Substitutions in a minibinder against Streptomyces alpha-amylase

A leucine on a surface loop of Streptomyces alpha-amylase, a starch-degrading enzyme, marks this site. Nearby lie a second leucine, an arginine and stretches of accessible backbone. The binder has 90 residues and meets them with helices 2 and 3 and the loop between. All structures and outcomes here are computed, and none has been confirmed by experiment.

Target sequence: MRTRRTTVATLTATALLGSGLALTASPAYAAPAPSCVKTRVYNTASDYTVQVRNACDRTVRVKIVMRLGRDSKCTTLRKGQYLYHRTTGLQTWKETVTC

Starting binder: SSGSLSAAEVKELAKKIKSILRDRLKDALDDEALDIYATQIASALSKHPDKADEVAEAVADKIKQDSGGKANQDDLDEVKDVIKKLAGLS

Modelled complex:
Amino acid sequence: MRTRRTTVATLTATALLGSGLALTASPAYAAPAPSCVKTRVYNTASDYTVQVRNACDRTVRVKIVMRLGRDSKCTTLRKGQYLYHRTTGLQTWKETVTC
Amino acid sequence: SSGSLSAAEVKELAKKIKSILRDRLKDALDDEALDIYATQIASALSKHPDKADEVAEAVADKIKQDSGGKANQDDLDEVKDVIKKLAGLS
Repeated sequence: MRTRRTTVATLTATALLGSGLALTASPAYAAPAPSCVKTRVYNTASDYTVQVRNACDRTVRVKIVMRLGRDSKCTTLRKGQYLYHRTTGLQTWKETVTC
Repeated sequence: SSGSLSAAEVKELAKKIKSILRDRLKDALDDEALDIYATQIASALSKHPDKADEVAEAVADKIKQDSGGKANQDDLDEVKDVIKKLAGLS
């Protein structure tokens, strides 16, 4: 039974403190991309390609974070779109993040 | 002076690295791949002398995937340790 007093708001505030939603607490970091953003690496000694696909049901903005090299640009991907990032040497995939 | 190496110095470092890689990885990678990785490591250490840990992790990941898992973790860990020592942090 819902009460009409502000007690519900107090309980909600307590729950928010307990949850500590990461996206609201510290925006200084790029958040990891959702699991529906798929990253795949094609690797040989001489070639390296990062493929990112947006398999989410919405448009996302993503960046490929690299070791030992430049990250990709922050790129808007509509549903089903791909981003490819090709490198050489030891410039390798570290993480796919939202931006 | 950052410790940027000349092209000749990078080539000599790559030869030393290739010998070390062959000792551990000759059964996991062919000689062409060993040569390519050795050159990449030498170049990366010259360009990023302060990022030996990242160089070690990047090459270990590439070799593990490229060898199809034939490079075992003990050999990969030794390769990482050698890279860190070669970066002059020993």

Residues belong to the binder unless marked as the target's. Each design is made from the running best, initially the starting binder.

1. Q: What is A58V+K62R+D66S predicted to do to affinity? A: Raise it. On helix 3, V58 keeps alanine's contacts with target L90 and T92 and also reaches target R67, L68 and Q91. Like the lysine, R62 hydrogen-bonds to the backbone of target T44 and A45; it adds bonds to target N43 and Q91 but gives up target G89 and L90. Position 66 shifts from target T44 to N43. Fuller packing and hydrogen bonding may both help, though no substitution is isolated. All three carry forward.

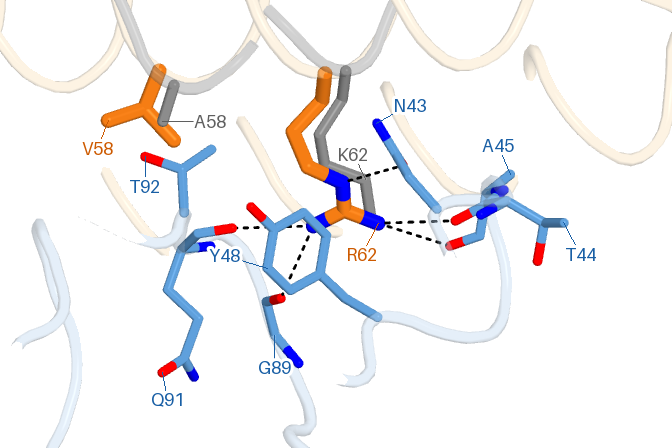
K62R and A58V near target N43, T44, A45, Q91 and T92, with old side chains gray, new ones orange and target residues blue. The close-ups each come from a single predicted structure, whose polar contacts are dashed; the description keeps to bonds found in a majority of the models.

2. Q: Would A33W+V58I+R62F be expected to loosen the binder's grip? A: Yes, greatly. The model cannot place this binder reliably. Phenylalanine lacks arginine's side-chain hydrogen-bond donors, a plausible cause, but added bulk at 33 or 58 may contribute.

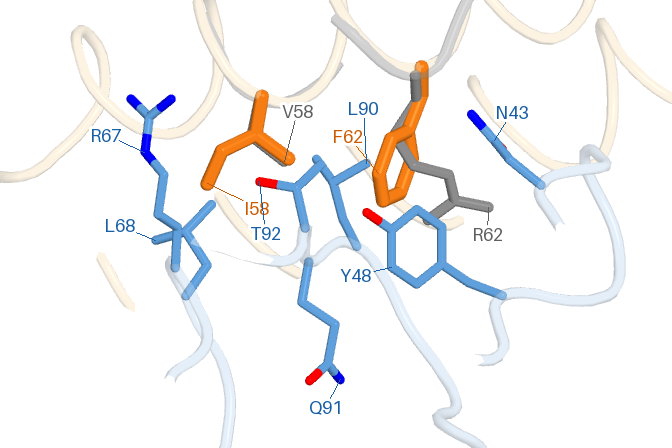
R62F and V58I, laid onto the earlier design's pose, near target N43, L68, L90 and T92.

3. Q: Is predicted binding with S66K tighter, looser or the same? A: Much looser. Serine rests against target N43, whereas lysine only grazes target N43, T44 and A45, and H48 leaves target L68. A long, positive side chain seems to fit this part of helix 3 poorly.

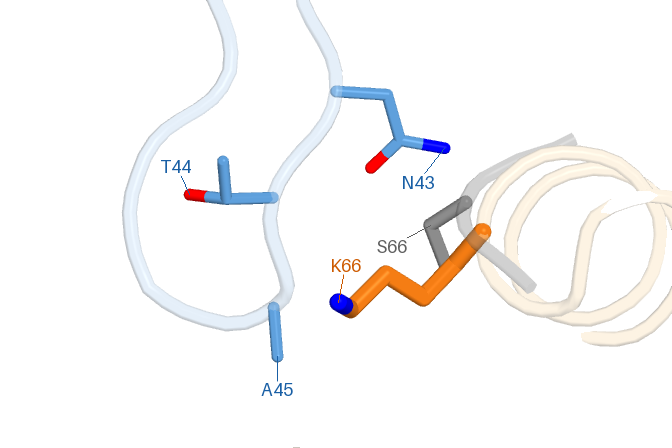
S66K beside target N43, T44 and A45.

4. Q: Is it true that I36F leaves modelled binding unaffected? A: No, it drops sharply. Both side chains lie against target A45 and S46 from helix 2, but elsewhere A44 loses target L90, H48 loses target L68 and V58 loses target Q91. The ring may nudge the whole binder out of position.

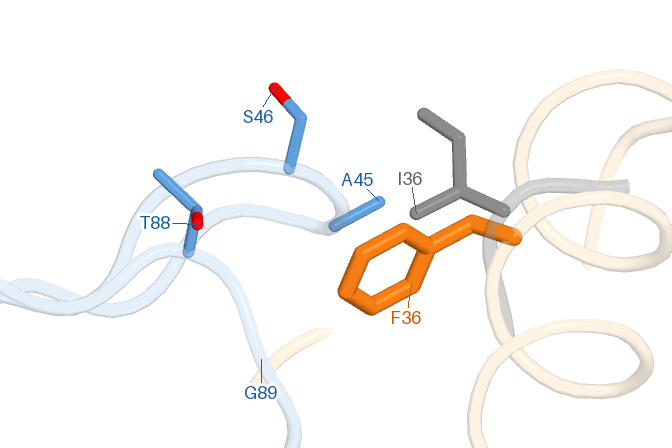
I36F with target A45, S46, T88 and G89.

5. Q: Following Q65G, how does the binder compare with the running best? A: It is predicted to bind better. Glycine gives up glutamine's hydrogen bond to target N43, while neighbouring S66 gains contact with target T44. Removing the side chain perhaps lets helix 3 settle more comfortably. Q65G is kept.

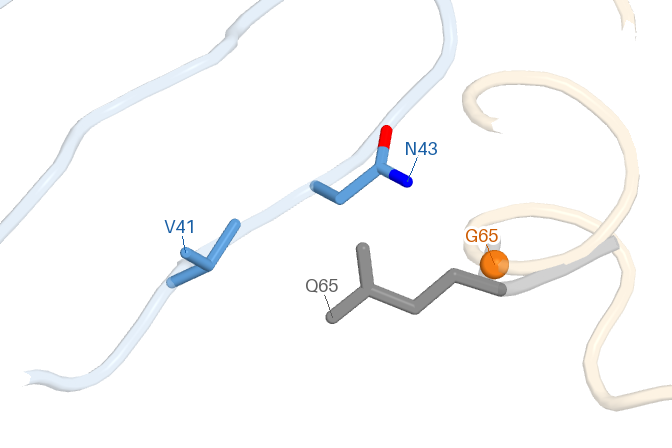
Q65G near target V41 and N43.

6. Q: What does K16Q+H48Y+V59A do to computed affinity? A: It raises it. In the binder's loop, Y48 retains histidine's contact with target L68 and adds a hydrogen bond to its backbone. The smaller A59 still meets target L90, now joined by Q40. Position 16, on helix 1, has no lasting contact either way. Credit cannot be divided, and all three are kept.

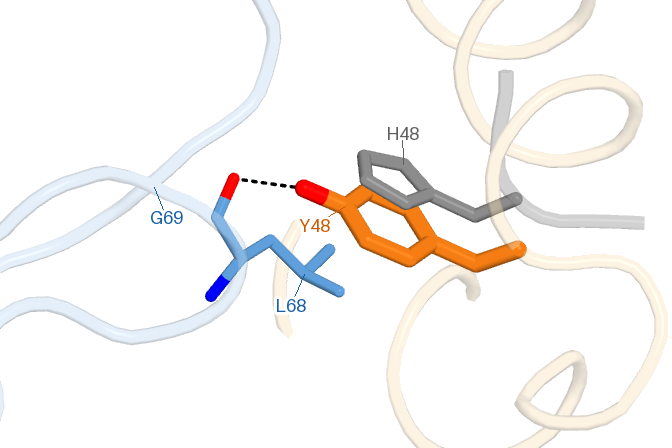
Binder substitution H48Y beside target L68 and G69.

7. Q: What effect is A59Y predicted to have on affinity? A: It lowers it greatly. Alanine sits against target L90, and with tyrosine no dependable bound arrangement emerges. The space accepts alanine or valine but probably cannot hold a large ring.

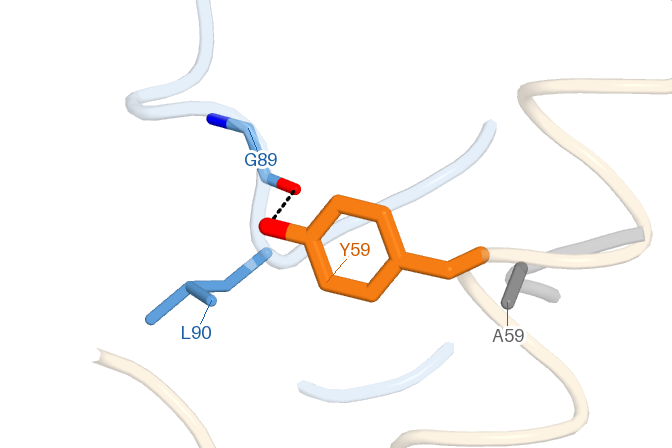
A59Y with target G89 and L90.

8. Q: If Q40F were made, would the binder lose grip? A: No, its expected grip stays about the same. Phenylalanine lies against target G89 and L90 just as glutamine does, suggesting that this helix 2 position does not need an amide. Q40 stays.

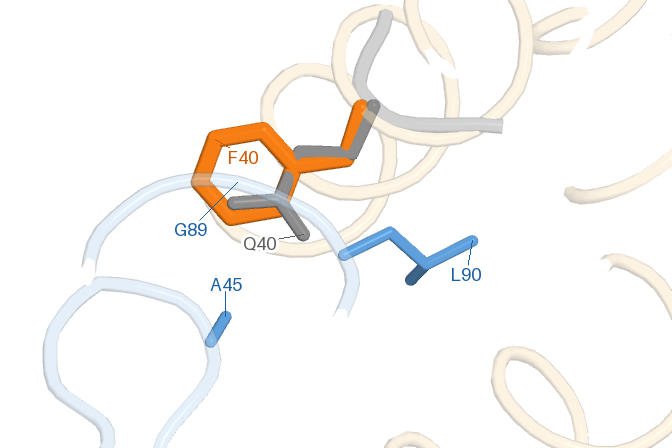
Q40F near target A45, G89 and L90.

9. Q: What is the verdict on V58D: tighter, looser or the same? A: Far looser, by prediction. Aspartate forms a salt bridge with target R67 and a hydrogen bond to target T92, but E54 loses its own bridge and binder Y48 its hydrogen bond. Burying a charge beside target L68 and L90 likely costs more than the new bonds repay.

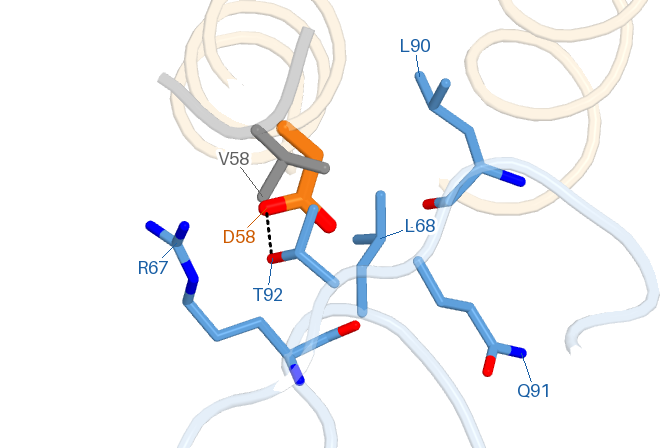
V58D among target R67, L68, L90 and T92.

10. Q: Would I41V leave predicted binding unaffected? A: Yes, essentially. Either side chain on helix 2 only brushes target L90, so trimming it presumably removes little from the interface. I41 stays.

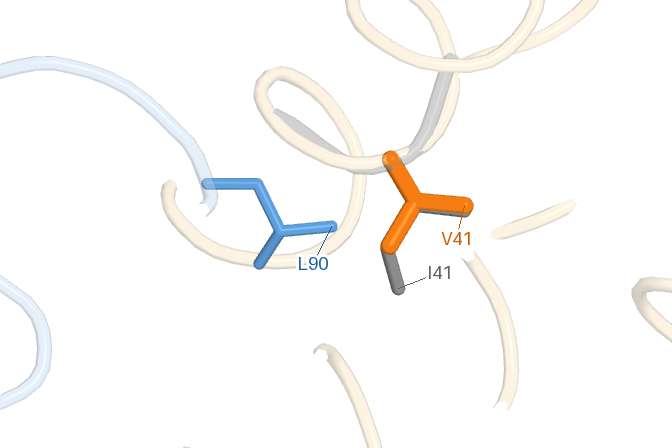
Binder substitution I41V near target L90.

11. Q: How does A33L+Q40H+E54A compare with the running best? A: Its modelled binding is much worse. A54 loses glutamate's salt bridge to target R67 and most of its contact with target L68. H40 hydrogen-bonds to the backbone of target A45, which L33, like alanine, hardly reaches. The lost glutamate is a reasonable suspect, but it is never changed alone.

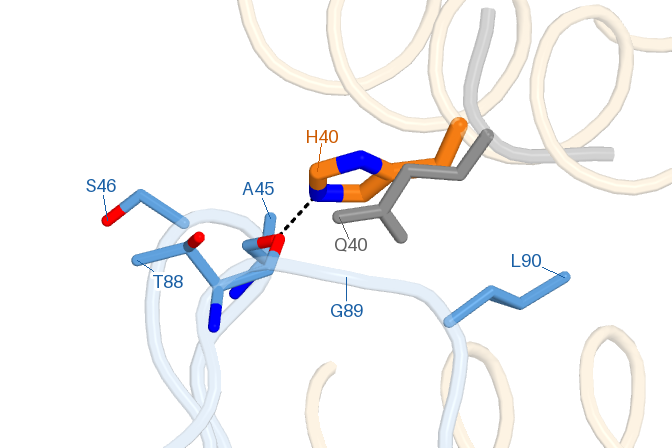
Q40H with target A45, G89 and L90.

12. Q: What does E54D+E57D+R62N do to predicted affinity? A: It lowers it steeply. Both aspartates pair with target R67, while D61 stops doing so. The shorter N62 loses arginine's bonds to the backbone of target T44, A45 and G89, which suggests that reach matters there.

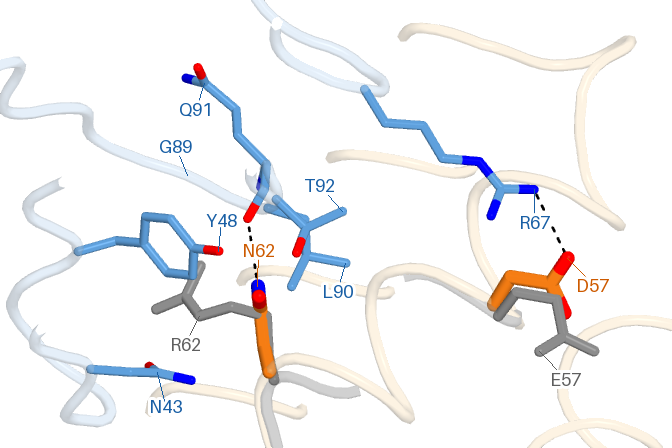
R62N and E57D near target N43, R67, G89 and Q91.

13. Q: What is the binder substitution Y48N expected to do to affinity? A: Leave it about unchanged. Asparagine loses the hydrogen bond to target L68 and scarcely meets that residue. The bond therefore looks dispensable, a caution against crediting it for design 6. The tyrosine stays.

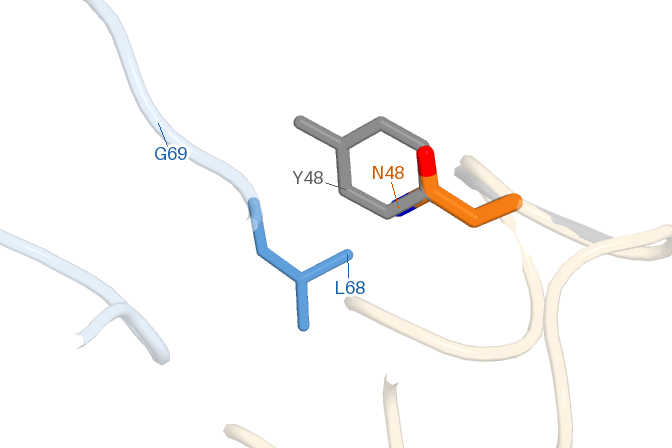
Binder substitution Y48N beside target L68 and G69.

14. Q: Would Y37F+V58A+R62K lose grip on the target? A: Yes, its predicted grip loosens greatly. F37 still meets target A45, but A58 retains only target L68, and K62 lacks arginine's bonds to the backbone of target T44, A45 and Q91. Lysine keeps the charge without arginine's broad spread of hydrogen-bond donors. Either reversal, or both, could be responsible.

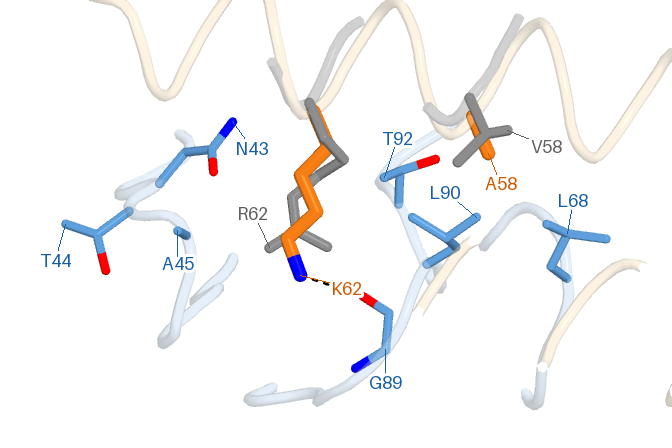
R62K and V58A with target N43, T44, A45, L68 and L90.

15. Q: Is Y48L+V55F+V58T tighter, looser or the same in the model? A: Much looser. L48 loses hold of target L68, and F55 only skims it, where valine makes firm contact. T58 resembles valine in shape but brings a hydroxyl near the target's leucines and no longer meets target R67, which also loses its bridge to E54. Poorer packing across this patch is a likely explanation.

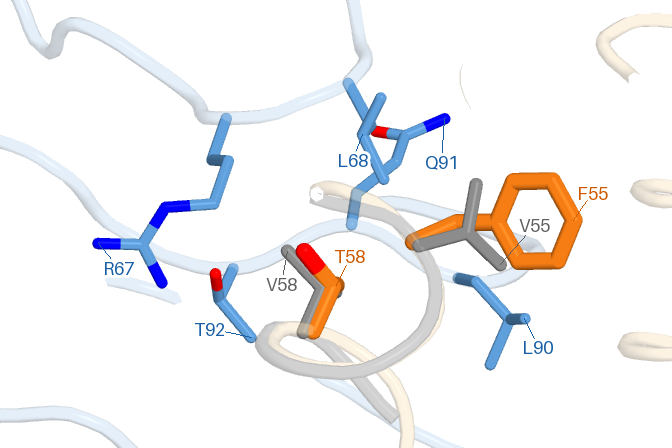
V58T and V55F among target R67, L68, L90 and T92.

16. Q: Is it true that A33Y+V58L+S66Q leaves binding unaffected? A: No, computed binding falls a long way. Y33 and Q66 gain contact with target A45, but L58 loses target L90 and Q91. D61 also loses its salt bridge, and R62 its bond to target A45. Leucine may be a poorer shape for the space valine fills, although the other two larger residues could also shift the binder.

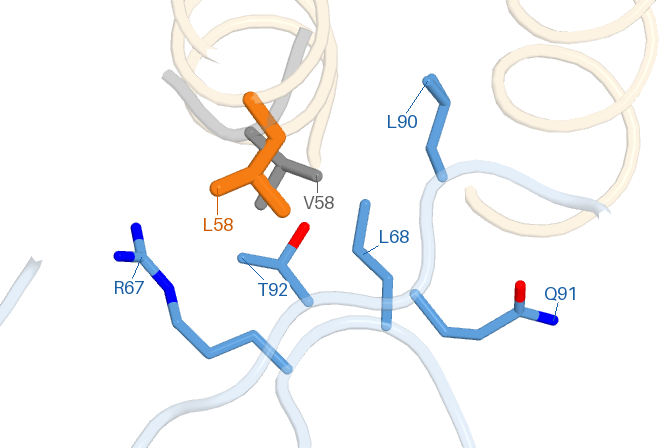
V58L with target R67, L68, L90, Q91 and T92.

17. Q: Following E57D, how does the binder compare with the running best? A: It is predicted to bind comparably. Aspartate makes a salt bridge with target R67, which glutamate only grazes. Since E54 and D61 already pair with that arginine, another partner may add little. E57 stays.

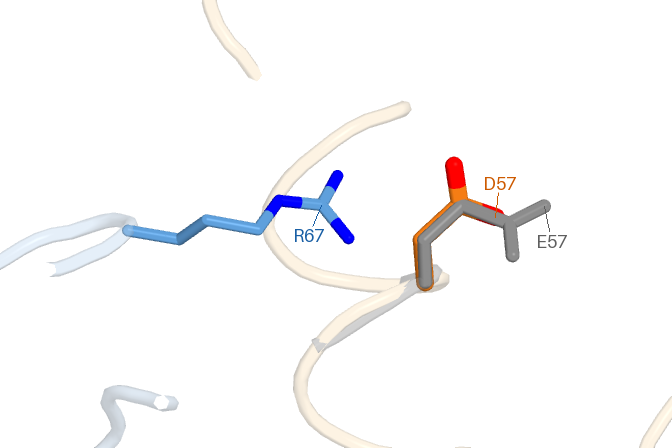
E57D beside target R67.

18. Q: What does I36P+V55I+R62W do to expected affinity? A: It lowers it greatly. P36 and I55 keep their predecessors' partners, but W62 retains only the bond to target T44 from arginine's hydrogen-bond network. Q40 and A59 also leave target L90. The bulky ring may be at fault, and proline could distort helix 2.

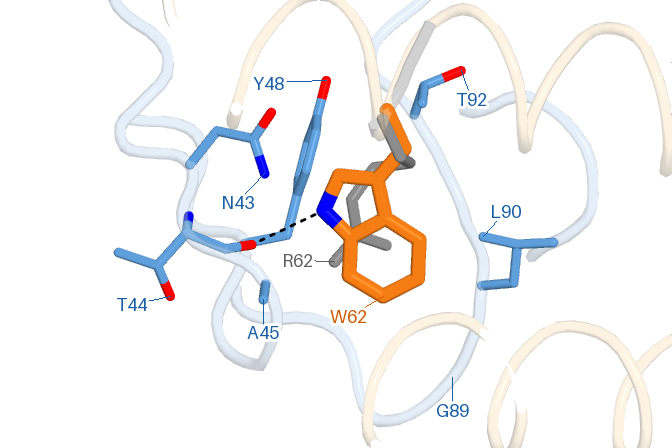
R62W near target N43, T44, Y48 and L90.

19. Q: What is Y37M+Q40L+D61E predicted to do to affinity? A: Leave it about unchanged. M37 still meets target A45, L40 still meets target G89 and L90, and E61 preserves the salt bridge to target R67 while reaching target T92. Each seems to do its predecessor's job, although R62 loses its bond to target G89. None is carried forward.

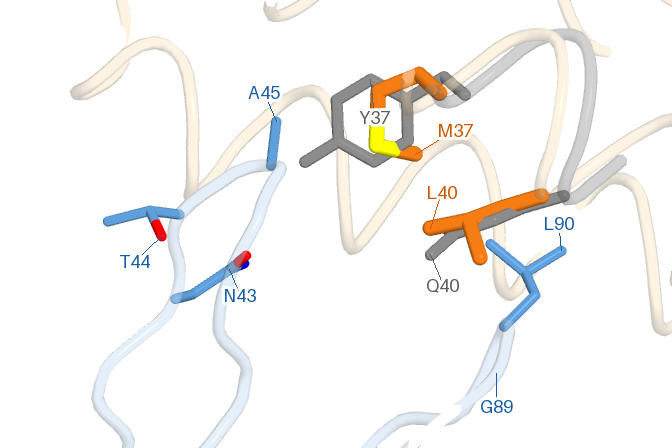
Q40L and Y37M with target A45, G89 and L90.

The overall best is design 6, which carries K16Q+H48Y+A58V+V59A+K62R+Q65G+D66S. It is predicted to bind far better than the start, and its interface is modelled with confidence.

Final binder: SSGSLSAAEVKELAKQIKSILRDRLKDALDDEALDIYATQIASALSKYPDKADEVAEVAADRIKGSSGGKANQDDLDEVKDVIKKLAGLS

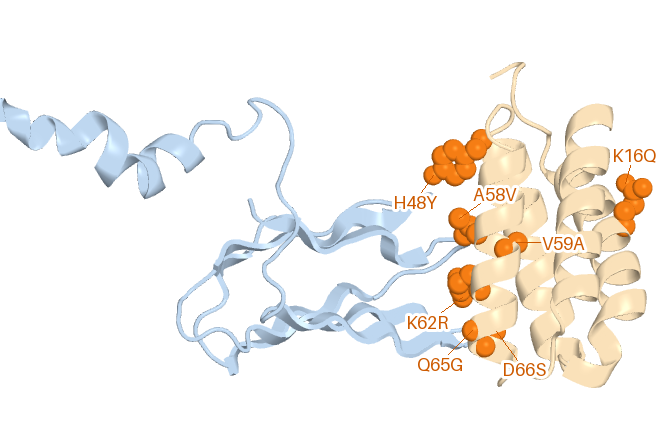
The whole final complex, with the target pale blue, the binder pale orange and side chains that differ from the start as orange spheres.

The predictions favor an interface carried by helix 3. They prefer a compact, nonpolar valine at 58 against target L68 and L90, and an arginine at 62 that reaches target N43 and the backbone of target T44, A45, G89 and Q91. Most evidence for both comes from combined substitutions. Around them, the best design has small residues (A59, G65 and S66) and acids at 54 and 61 facing target R67.

On helix 2, the predictions favor isoleucine over phenylalanine at 36. Positions 37, 40 and 41 tolerate the nonpolar replacements in designs 8, 10 and 19, and loop position 48 accepts tyrosine or asparagine. The clearest things to avoid, each lowering predicted binding greatly on its own, are aspartate at 58, a large ring at 36 or 59, and lysine at 66. Every design that replaces R62 is also predicted to bind far worse.